User: The target is a rhodanese domain-containing protein from the 50 kb inversion clade, and the binder is a nanobody.

Target sequence: MEGTEFHQDVVTVDVRAAKDLLGSAGYRYLDVRSVEEFNKSHVENAHNVPYMFITEAGRVKNPDFVAQVLAICKSEDHLVVACNSGGRSFRASVDLIDSGFKHIVNMGGGYSAWVDAGFAGNKPAEDLKTSCKFRP

Starting nanobody: QVKLEESGGGLVQAGRSLRLSCAASEHTSSIFLMGWFRQAPGKERESVAVINARDDSTSYADSVKGRFTISRDNAKKTLYLQMNSLKPEDTAVYYCAALLGGRRGSFSWGQGTQVTVSS

The two are predicted to dock like this:
């Protein structure tokens, strides 16, 4: 987690730079945390595609991650990729770049640093309505 | 650290054009991305246009698409913003910015140039 994983094609930025990119210049936030983490609190208008699932046996990689991202984004899209603290999102960024995404930045410090910097998270109203369709 | 200096701002009538320039005073080989940002009084700074330093691919804010064009001249180390069909809503201080690659990149900012669009 302190881990400074390095891949020469992955650019990691701090949360202020990520916020500046997400303004209005077409960068979108890709949240690679679990659905459970996302549903508790997330960046407004973020897209969620989990990079890993949390099980009793530990974390299990999402084998469909890249395909699921391609279902909601094009490889030429501009993405800020984030998890809770930066580790999952770095690895997710590597996988996306290796699959042909050209405009990926990893947000260092993740959603934790975003909240610590005082930037707002939101609870999605549309997800709650969708959840009602699938839940009692 | 890269030093950035903007020029080309001013007072202009709506519907007219301006071209902003930004000179980088040092080598830019480590720059990952450059961009133009703007801040109107009482508002948060917003990204207007960005350009990838490796392949010149661009992205624009919806409010400026089709009107503004970001470009750069690698030989002169200069970033440009061509602003056509200006509107009063485009009134702001415009900042040039550069993002260096690395483990925890942040933007380096110019001093800003005022653009004022009168109706």
């Amino acid at each position: 987690m302190e881990g400074t994983e390095f891949h020469q094609d992955v650019v990691t930025v701090d949360v202020r730079a990520a916020k500046d990119l997400l303004g209005s210049a077409g960068y979108r936030y890709l949240d690679v945390r679990s659905v459970e983490e996302f549903n508790k609190s997330h960046v407004e208008n973020a897209h969620n595609v989990p990079y890993m699932f949390i099980t009793e046996a530990g974390r299990v990689k999402n084998p469909d991650f890249v395909a699921q991202v391609l279902a909601i984004c094009k490889s030429e899209d501009h993405l800020v990729v984030a998890c809770n603290s930066g580790g999952r999102s770095f690895r997710a960024s590597v996988d996306l770049i290796d699959s042909g995404f050209k405009h990926i930045v990893n947000m260092g410090g993740g959603y934790s640093a975003w909240v610590d910097a005082g930037f707002a998270g939101n609870k999605p109203a549309e997800d709650l309505k969708t959840s009602c369709k699938f839940r009692p | 650290q890269v030093k950035l200096e903007e020029s080309g701002g001013g007072l202009v009538q709506a519907g007219r054009s301006l071209r902003l320039s930004c000179a980088a005073s040092e080598h830019t080989s480590s720059i990952f991305l450059m961009g133009w940002f703007r801040q109107a009084p009482g508002k948060e700074r917003e990204s207007v246009a960005v350009i990838n330093a490796r392949d010149d691919s661009t992205s624009y804010a919806d409010s400026v698409k089709g009107r503004f064009t970001i470009s750069r001249d690698n030989a002169k180390k200069t970033l440009y913003l061509q602003m056509n069909s200006l509107k009063p809503e485009d009134t702001a201080v415009y900042y040039c910015a550069a993002l260096l690659g690395g483990r925890r990149g942040s933007f380096s900012w110019g001093q800003g140039t005022q653009v004022t669009v009168s109706s």

Where do they meet?

Reply: With each chain numbered sequentially, the nanobody's CDR3 lies along the target loop from Val11 to Asp14 and against the helix bearing Ala17, Asp20 and Leu21. CDR1 touches target Val11, Leu21, Tyr27 and Val105, while CDR2 reaches Ala25, His78 and His103. The framework also meets the target, around Asp20 and Ser24. All structures and effects here come from computation, with nothing measured experimentally.

User: What do the nanobody mutations Asn52→Phe and Ala53→Trp do together?

Reply: The pair is predicted to be neutral, so the start remains the running best. Asn52 in CDR2 only grazes target Lys102 and His103, whereas Phe52 packs against Tyr27, His78 and His103. Trp53, like the alanine, finds no lasting contact. Binder Ser57 gains packing on target His103, but binder Leu33 loses target Tyr27, which may offset the gains.

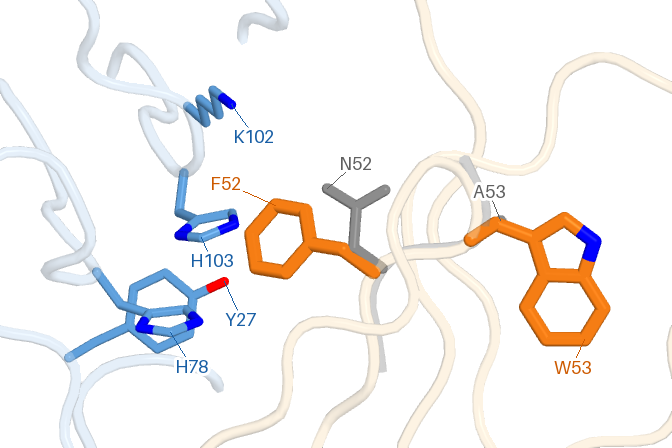
Asn52→Phe and Ala53→Trp near target Tyr27, His78, Lys102 and His103, with old side chains gray, new ones orange and target residues blue. The close-ups each come from a single predicted structure, whose polar contacts are dashed; the description keeps to bonds found in a majority of the models.

User: What about Thr58→Val with Leu99→Tyr?

Reply: This mutant is expected to be a much weaker binder. Originally, Thr58 in CDR2 brushes target His78, and Leu99 in CDR3 packs against target Val13. The mutant has no reliable binding pose. Tyrosine may be too bulky at 99, but the two mutations cannot be separated.

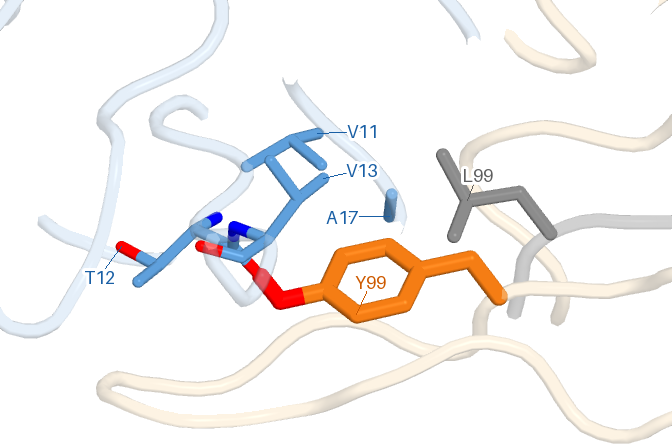
Leu99→Tyr beside target Val11, Thr12, Val13 and Ala17.

User: And Phe107→Ala?

Reply: It is predicted to bind far more weakly. This CDR3 phenylalanine rests on Ala17, Asp20 and Leu21 of the target helix, and with alanine the nanobody cannot be placed confidently. A methyl group presumably covers too little of that surface.

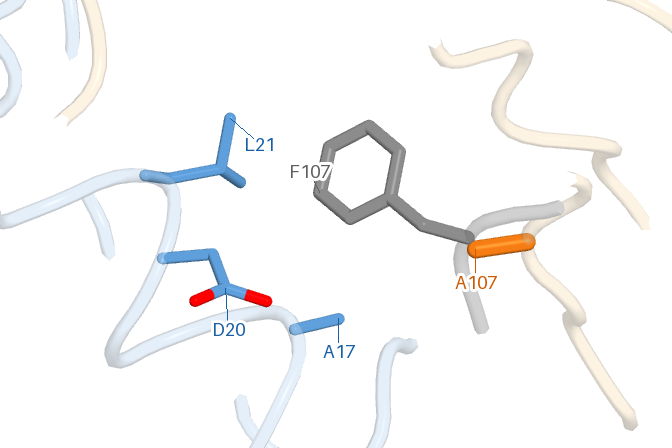
Phe107→Ala laid onto the earlier pose, with target Ala17, Asp20 and Leu21.

User: How does Leu99→Ile with Phe107→Tyr fare?

Reply: The combination is predicted to be strongly deleterious. Leu99 ordinarily meets target Val13 and Phe107 the helix, but the mutant yields no trustworthy pose. Both changes are chemically modest, which suggests that at least one position needs a close fit.

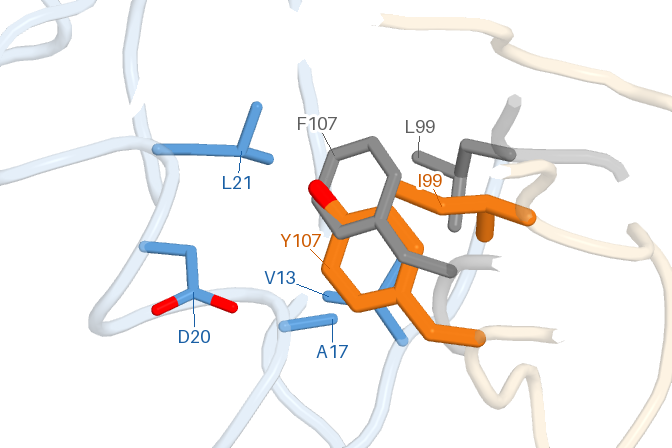
Leu99→Ile and Phe107→Tyr near target Val13, Ala17, Asp20 and Leu21.

User: What happens with Phe32→Tyr and Gly105→Tyr?

Reply: This mutant is predicted to bind more tightly and becomes the running best. Tyr32 in CDR1 keeps the phenylalanine's packing on target Val11 and Val105. In CDR3, Tyr105 retains the glycine's backbone hydrogen bonds to target Thr12 and Asp14 and adds packing on Val11, Thr12 and Val13. Binder Arg104 also settles against target Thr12 through Asp14, while binder Gly102 loses its backbone bond to Thr12. Covering the loop's valines with a ring plausibly helps, though neither mutation is tested alone.

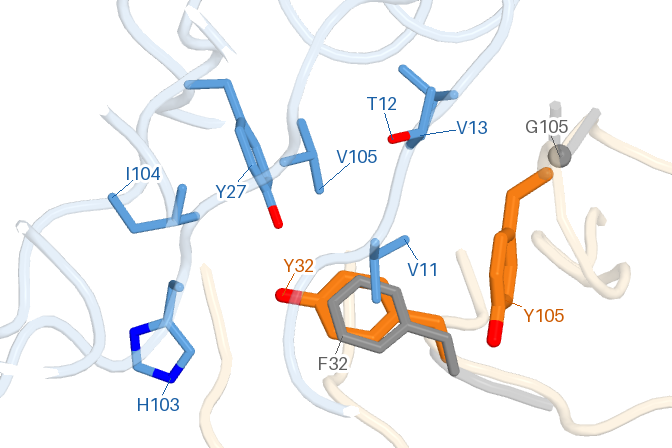
Phe32→Tyr and Gly105→Tyr with target Val11 to Val13, Tyr27 and His103 to Val105.

User: From there, what about Tyr105→Ala with Ser106→Arg?

Reply: A weaker binder is expected. Ala105 keeps both backbone bonds but packs only on target Val13. Ser106 skims target Asp14 and Ala17, and Arg106 merely skims Asp14, forming no salt bridge. Binder Tyr32 also loses target Val105, and binder Arg104 loses target Thr12 and Val13. This fits a useful ring at binder position 105, although the arginine may share responsibility.

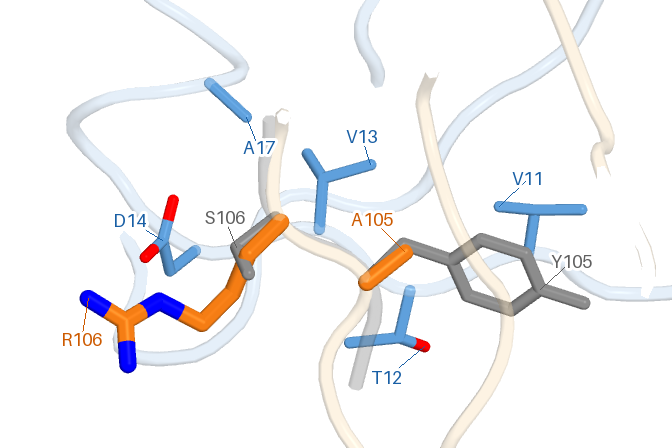
Tyr105→Ala and Ser106→Arg along target Val11 to Asp14 and Ala17.

User: What does Tyr32→Thr do?

Reply: Binding is predicted to be much weaker. Tyrosine spans target Val11 and Val105, while the shorter threonine hardly reaches Val11. Binder Leu33 also loses target Leu21 and Tyr27, and binder Arg104 loses target Thr12, so the ring may help seat its neighbors.

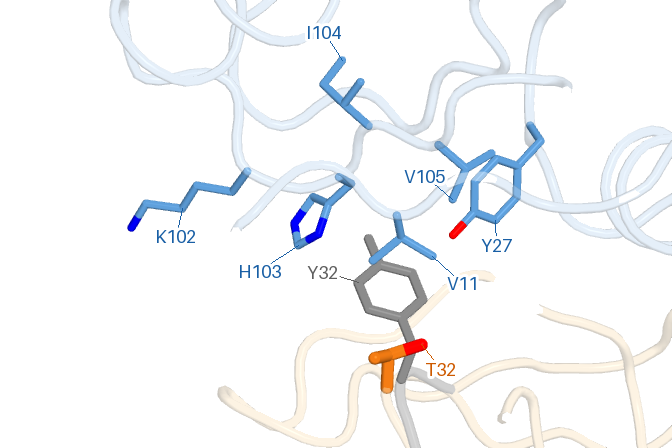
Tyr32→Thr among target Val11, Tyr27 and Lys102 to Val105.

User: And Tyr32→Leu?

Reply: That mutation is predicted to be highly deleterious, and no dependable pose emerges. Leucine is hydrophobic, but apparently cannot replace a flat ring against the two target valines.

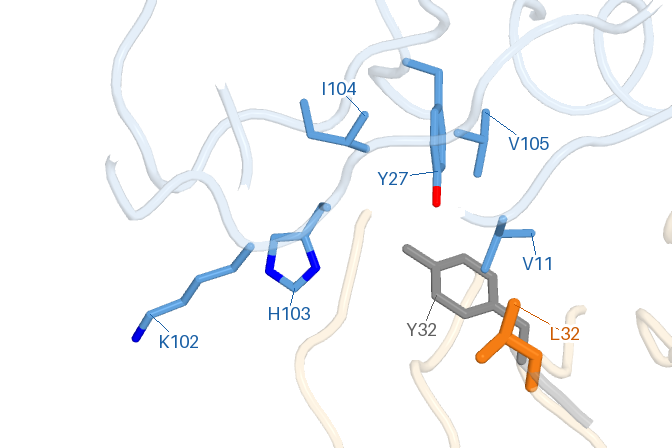
Tyr32→Leu near target Val11, Tyr27 and Lys102 to Val105.

User: What about Phe107→Tyr by itself?

Reply: The mutant is expected to be a far weaker binder. Tyr107 still packs on target Ala17, Asp20 and Leu21, and the only loss is between binder Leu33 and target Tyr27. The contacts do not explain so large an effect, though the added hydroxyl may be poorly accommodated.

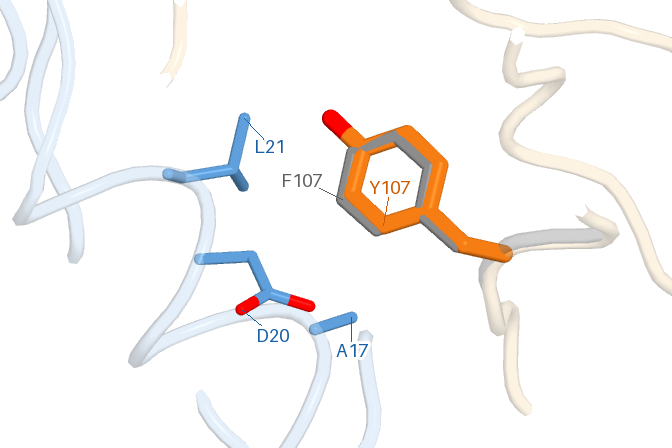
Phe107→Tyr against target Ala17, Asp20 and Leu21.

User: How does Tyr32→Asp compare?

Reply: It is predicted to bind much more weakly than the running best. Asp32 keeps target Val11 but not Val105, and binder Leu33 loses target Tyr27. A short, charged side chain probably suits this nonpolar patch poorly, and like threonine and leucine it lacks the ring.

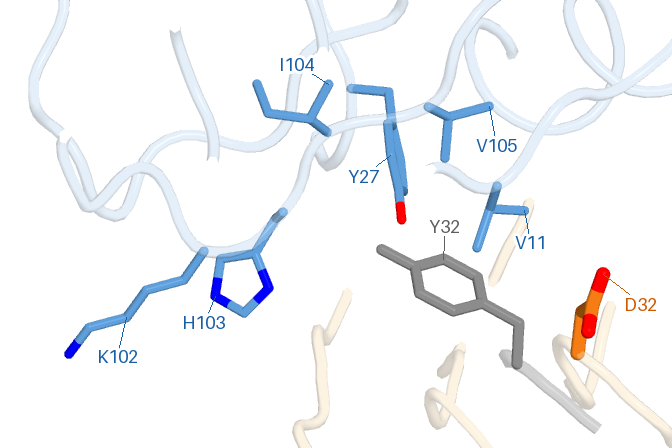
Tyr32→Asp beside target Val11, Tyr27 and Lys102 to Val105.

User: What does Leu99→Ile do alone?

Reply: Its predicted effect is strongly deleterious. Leucine packs against target Val13, whereas the isoleucine mutant has no convincing pose. The two are isomers, so shape is the likely issue: isoleucine branches closer to the backbone.

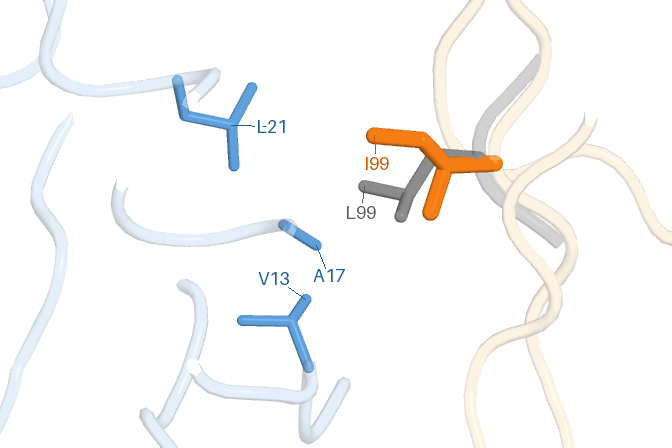
Leu99→Ile placed on the earlier pose, with target Val13, Ala17 and Leu21.

User: And Phe107→Leu?

Reply: A much weaker binder is expected, with no reliable pose to replace the ring's packing on target Ala17, Asp20 and Leu21. Taken with alanine and tyrosine, this suggests that the helix favors a broad ring without a polar tip.

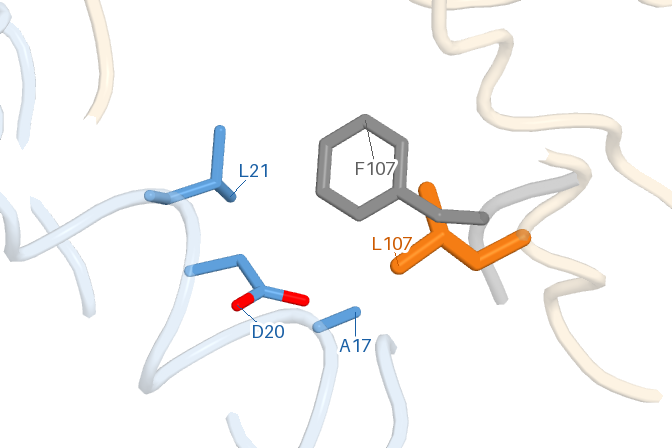
Phe107→Leu overlaid on the earlier pose, with target Ala17, Asp20 and Leu21.

User: What happens with Val50→Phe?

Reply: It is predicted to be beneficial, and the running best now carries it alongside Tyr32 and Tyr105. Val50 in CDR2 only brushes target Ala25 and Tyr27, whereas Phe50 packs on both and on Leu21. Binder Leu99 gains target Leu21 too. Binder Ser47, Ser59 and Arg104 lose packing on target Ala25, His78 and Val13 respectively, but filling a nonpolar gap seems to outweigh that.

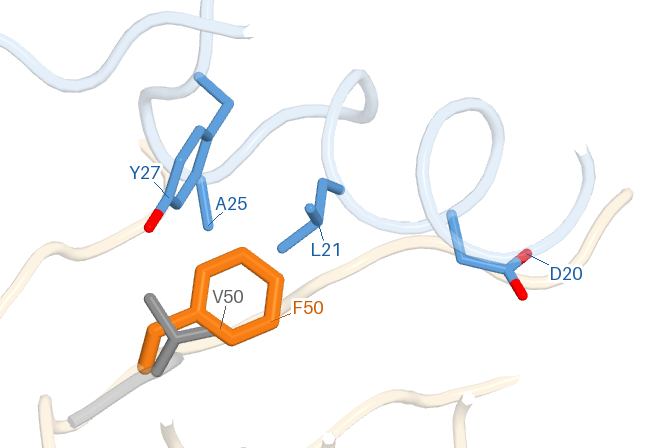
Val50→Phe near target Asp20, Leu21, Ala25 and Tyr27.

User: With Phe50 in place, what does Leu99→Ile do?

Reply: It is again predicted to bind far more weakly. Leu99 now touches both Val13 and Leu21 of the target, and isoleucine still gives no credible pose. The apparent preference for leucine's shape persists.

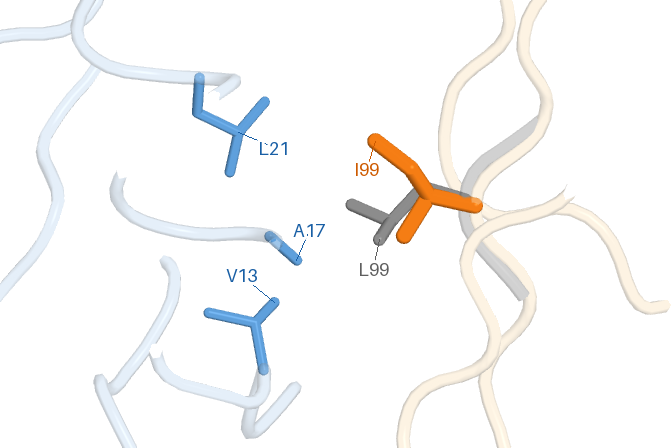
Leu99→Ile superimposed on the earlier pose, with target Val13, Ala17 and Leu21.

User: What about Ser59→Gly with Leu99→Met?

Reply: Together they are predicted to be deleterious. Ser59 in CDR2 hydrogen-bonds to the backbone of target Ala25, which glycine scarcely touches. Met99 preserves the packing on target Val13 and Leu21, while binder Phe50 trades target Leu21 for His78. Flexible methionine may fit better than isoleucine, but either mutation could cause the decline.

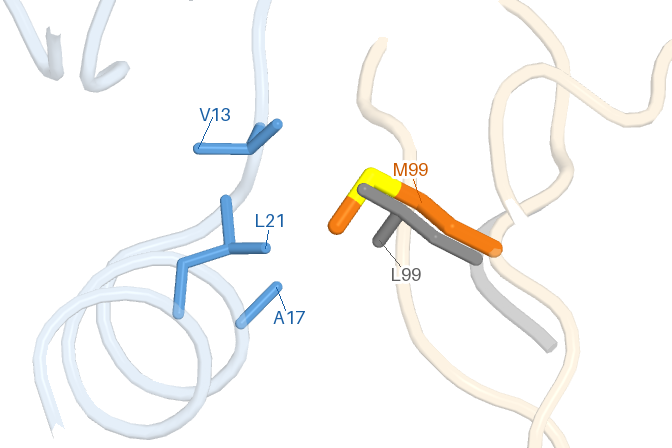
Leu99→Met beside target Val13, Ala17 and Leu21.

User: And Ser59→Leu?

Reply: This mutant is expected to be a stronger binder and takes over as the running best. Leucine gives up serine's hydrogen bond but packs against target Ala25, Gly26, Tyr27 and His78. Binder Ser47 also loses a backbone bond to target Ser24. Broad nonpolar contact appears to be worth more here than those polar links.

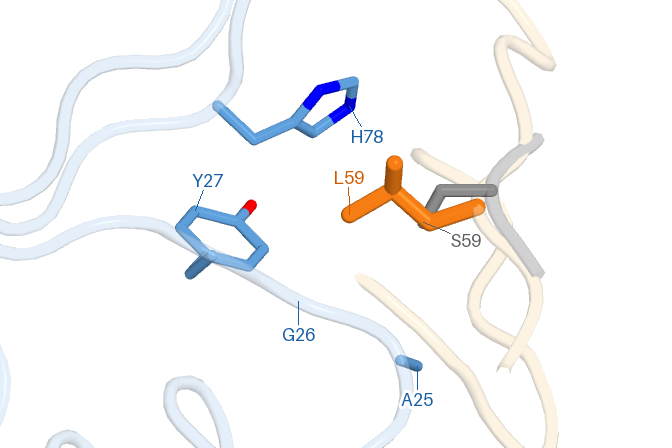
Ser59→Leu with target Ala25, Gly26, Tyr27 and His78.

User: What does Asn52→Ser do?

Reply: The mutation is predicted to be neutral, so the running best keeps asparagine. Asn52 now packs on target His103, while serine makes no consistent contact, and binder Asp55 loses its hydrogen bond to that histidine. These contacts seem to contribute little, in keeping with the earlier neutral pair containing Phe52.

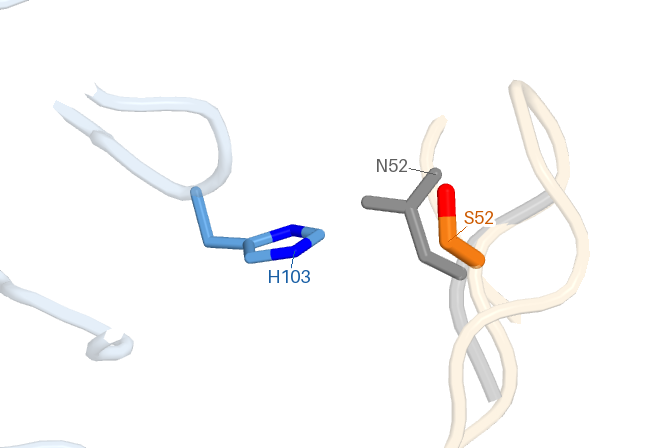
Asn52→Ser next to target His103.

User: How do Tyr32→Met and Leu33→Ile fare?

Reply: The mutant is predicted to bind more weakly and is not kept. Met32 reaches target Val11 but not Val105. Leu33 packs on target Leu21 and Tyr27, which Ile33 only grazes, and binder Leu99 loses target Leu21. Both CDR1 positions give up packing, so either or both may be responsible.

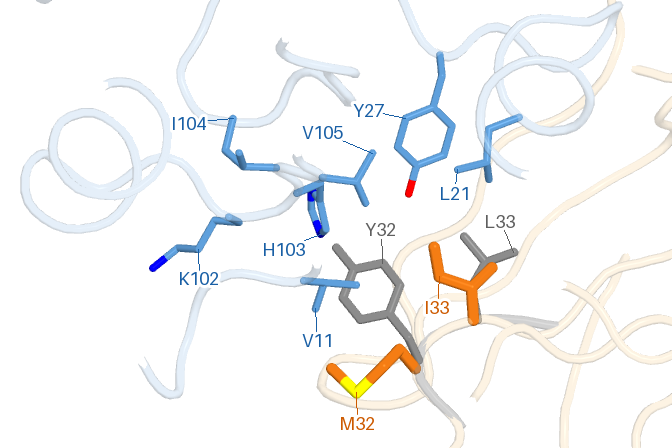
Tyr32→Met and Leu33→Ile near target Val11, Leu21, Tyr27 and Lys102 to Val105.

User: Which design is best overall?

Reply: It combines Phe32→Tyr, Val50→Phe, Ser59→Leu and Gly105→Tyr. It is predicted to bind far more tightly than the start, and its interface is modelled with confidence.

Final nanobody: QVKLEESGGGLVQAGRSLRLSCAASEHTSSIYLMGWFRQAPGKERESVAFINARDDSTLYADSVKGRFTISRDNAKKTLYLQMNSLKPEDTAVYYCAALLGGRRYSFSWGQGTQVTVSS

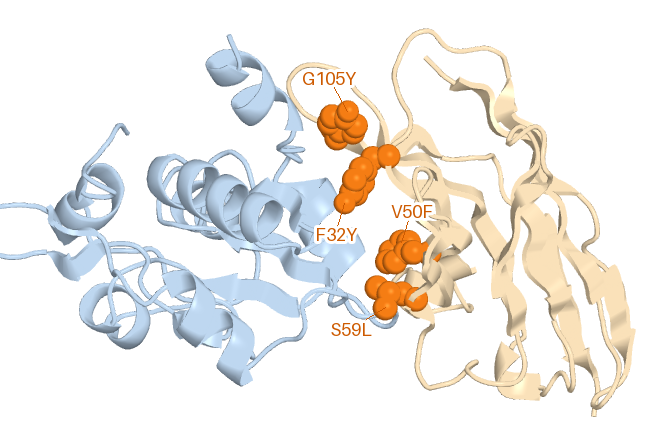
The final complex, with the target pale blue, the nanobody pale orange and side chains that differ from the start as orange spheres.

User: So what does this target want from a binder?

Reply: The predictions favor closely fitted nonpolar packing. In CDR3, that means Leu99 against target Val13 and Leu21, and Phe107 on the helix at Ala17, Asp20 and Leu21. Binder Tyr105 appears useful for covering target Val11 and Val13 while its backbone pairs with Thr12 and Asp14.

In CDR1, they favor an aromatic ring at 32, spanning target Val11 and Val105, with Leu33 retained against target Leu21 and Tyr27. In CDR2, larger hydrophobic side chains do well: Phe50 on target Leu21, Ala25 and Tyr27, and Leu59 on Ala25 through Tyr27 and His78. Binder position 52 seems tolerant. Framework Phe37 and Trp109 pack on target Asp20, and Glu46 and Ser47 hydrogen-bond around target Ser24, though their importance is untested.

The predictions argue against removing the ring at binder position 32, putting isoleucine at 99, or replacing Phe107, even with tyrosine. At those positions, a chemically similar side chain can carry a large predicted cost.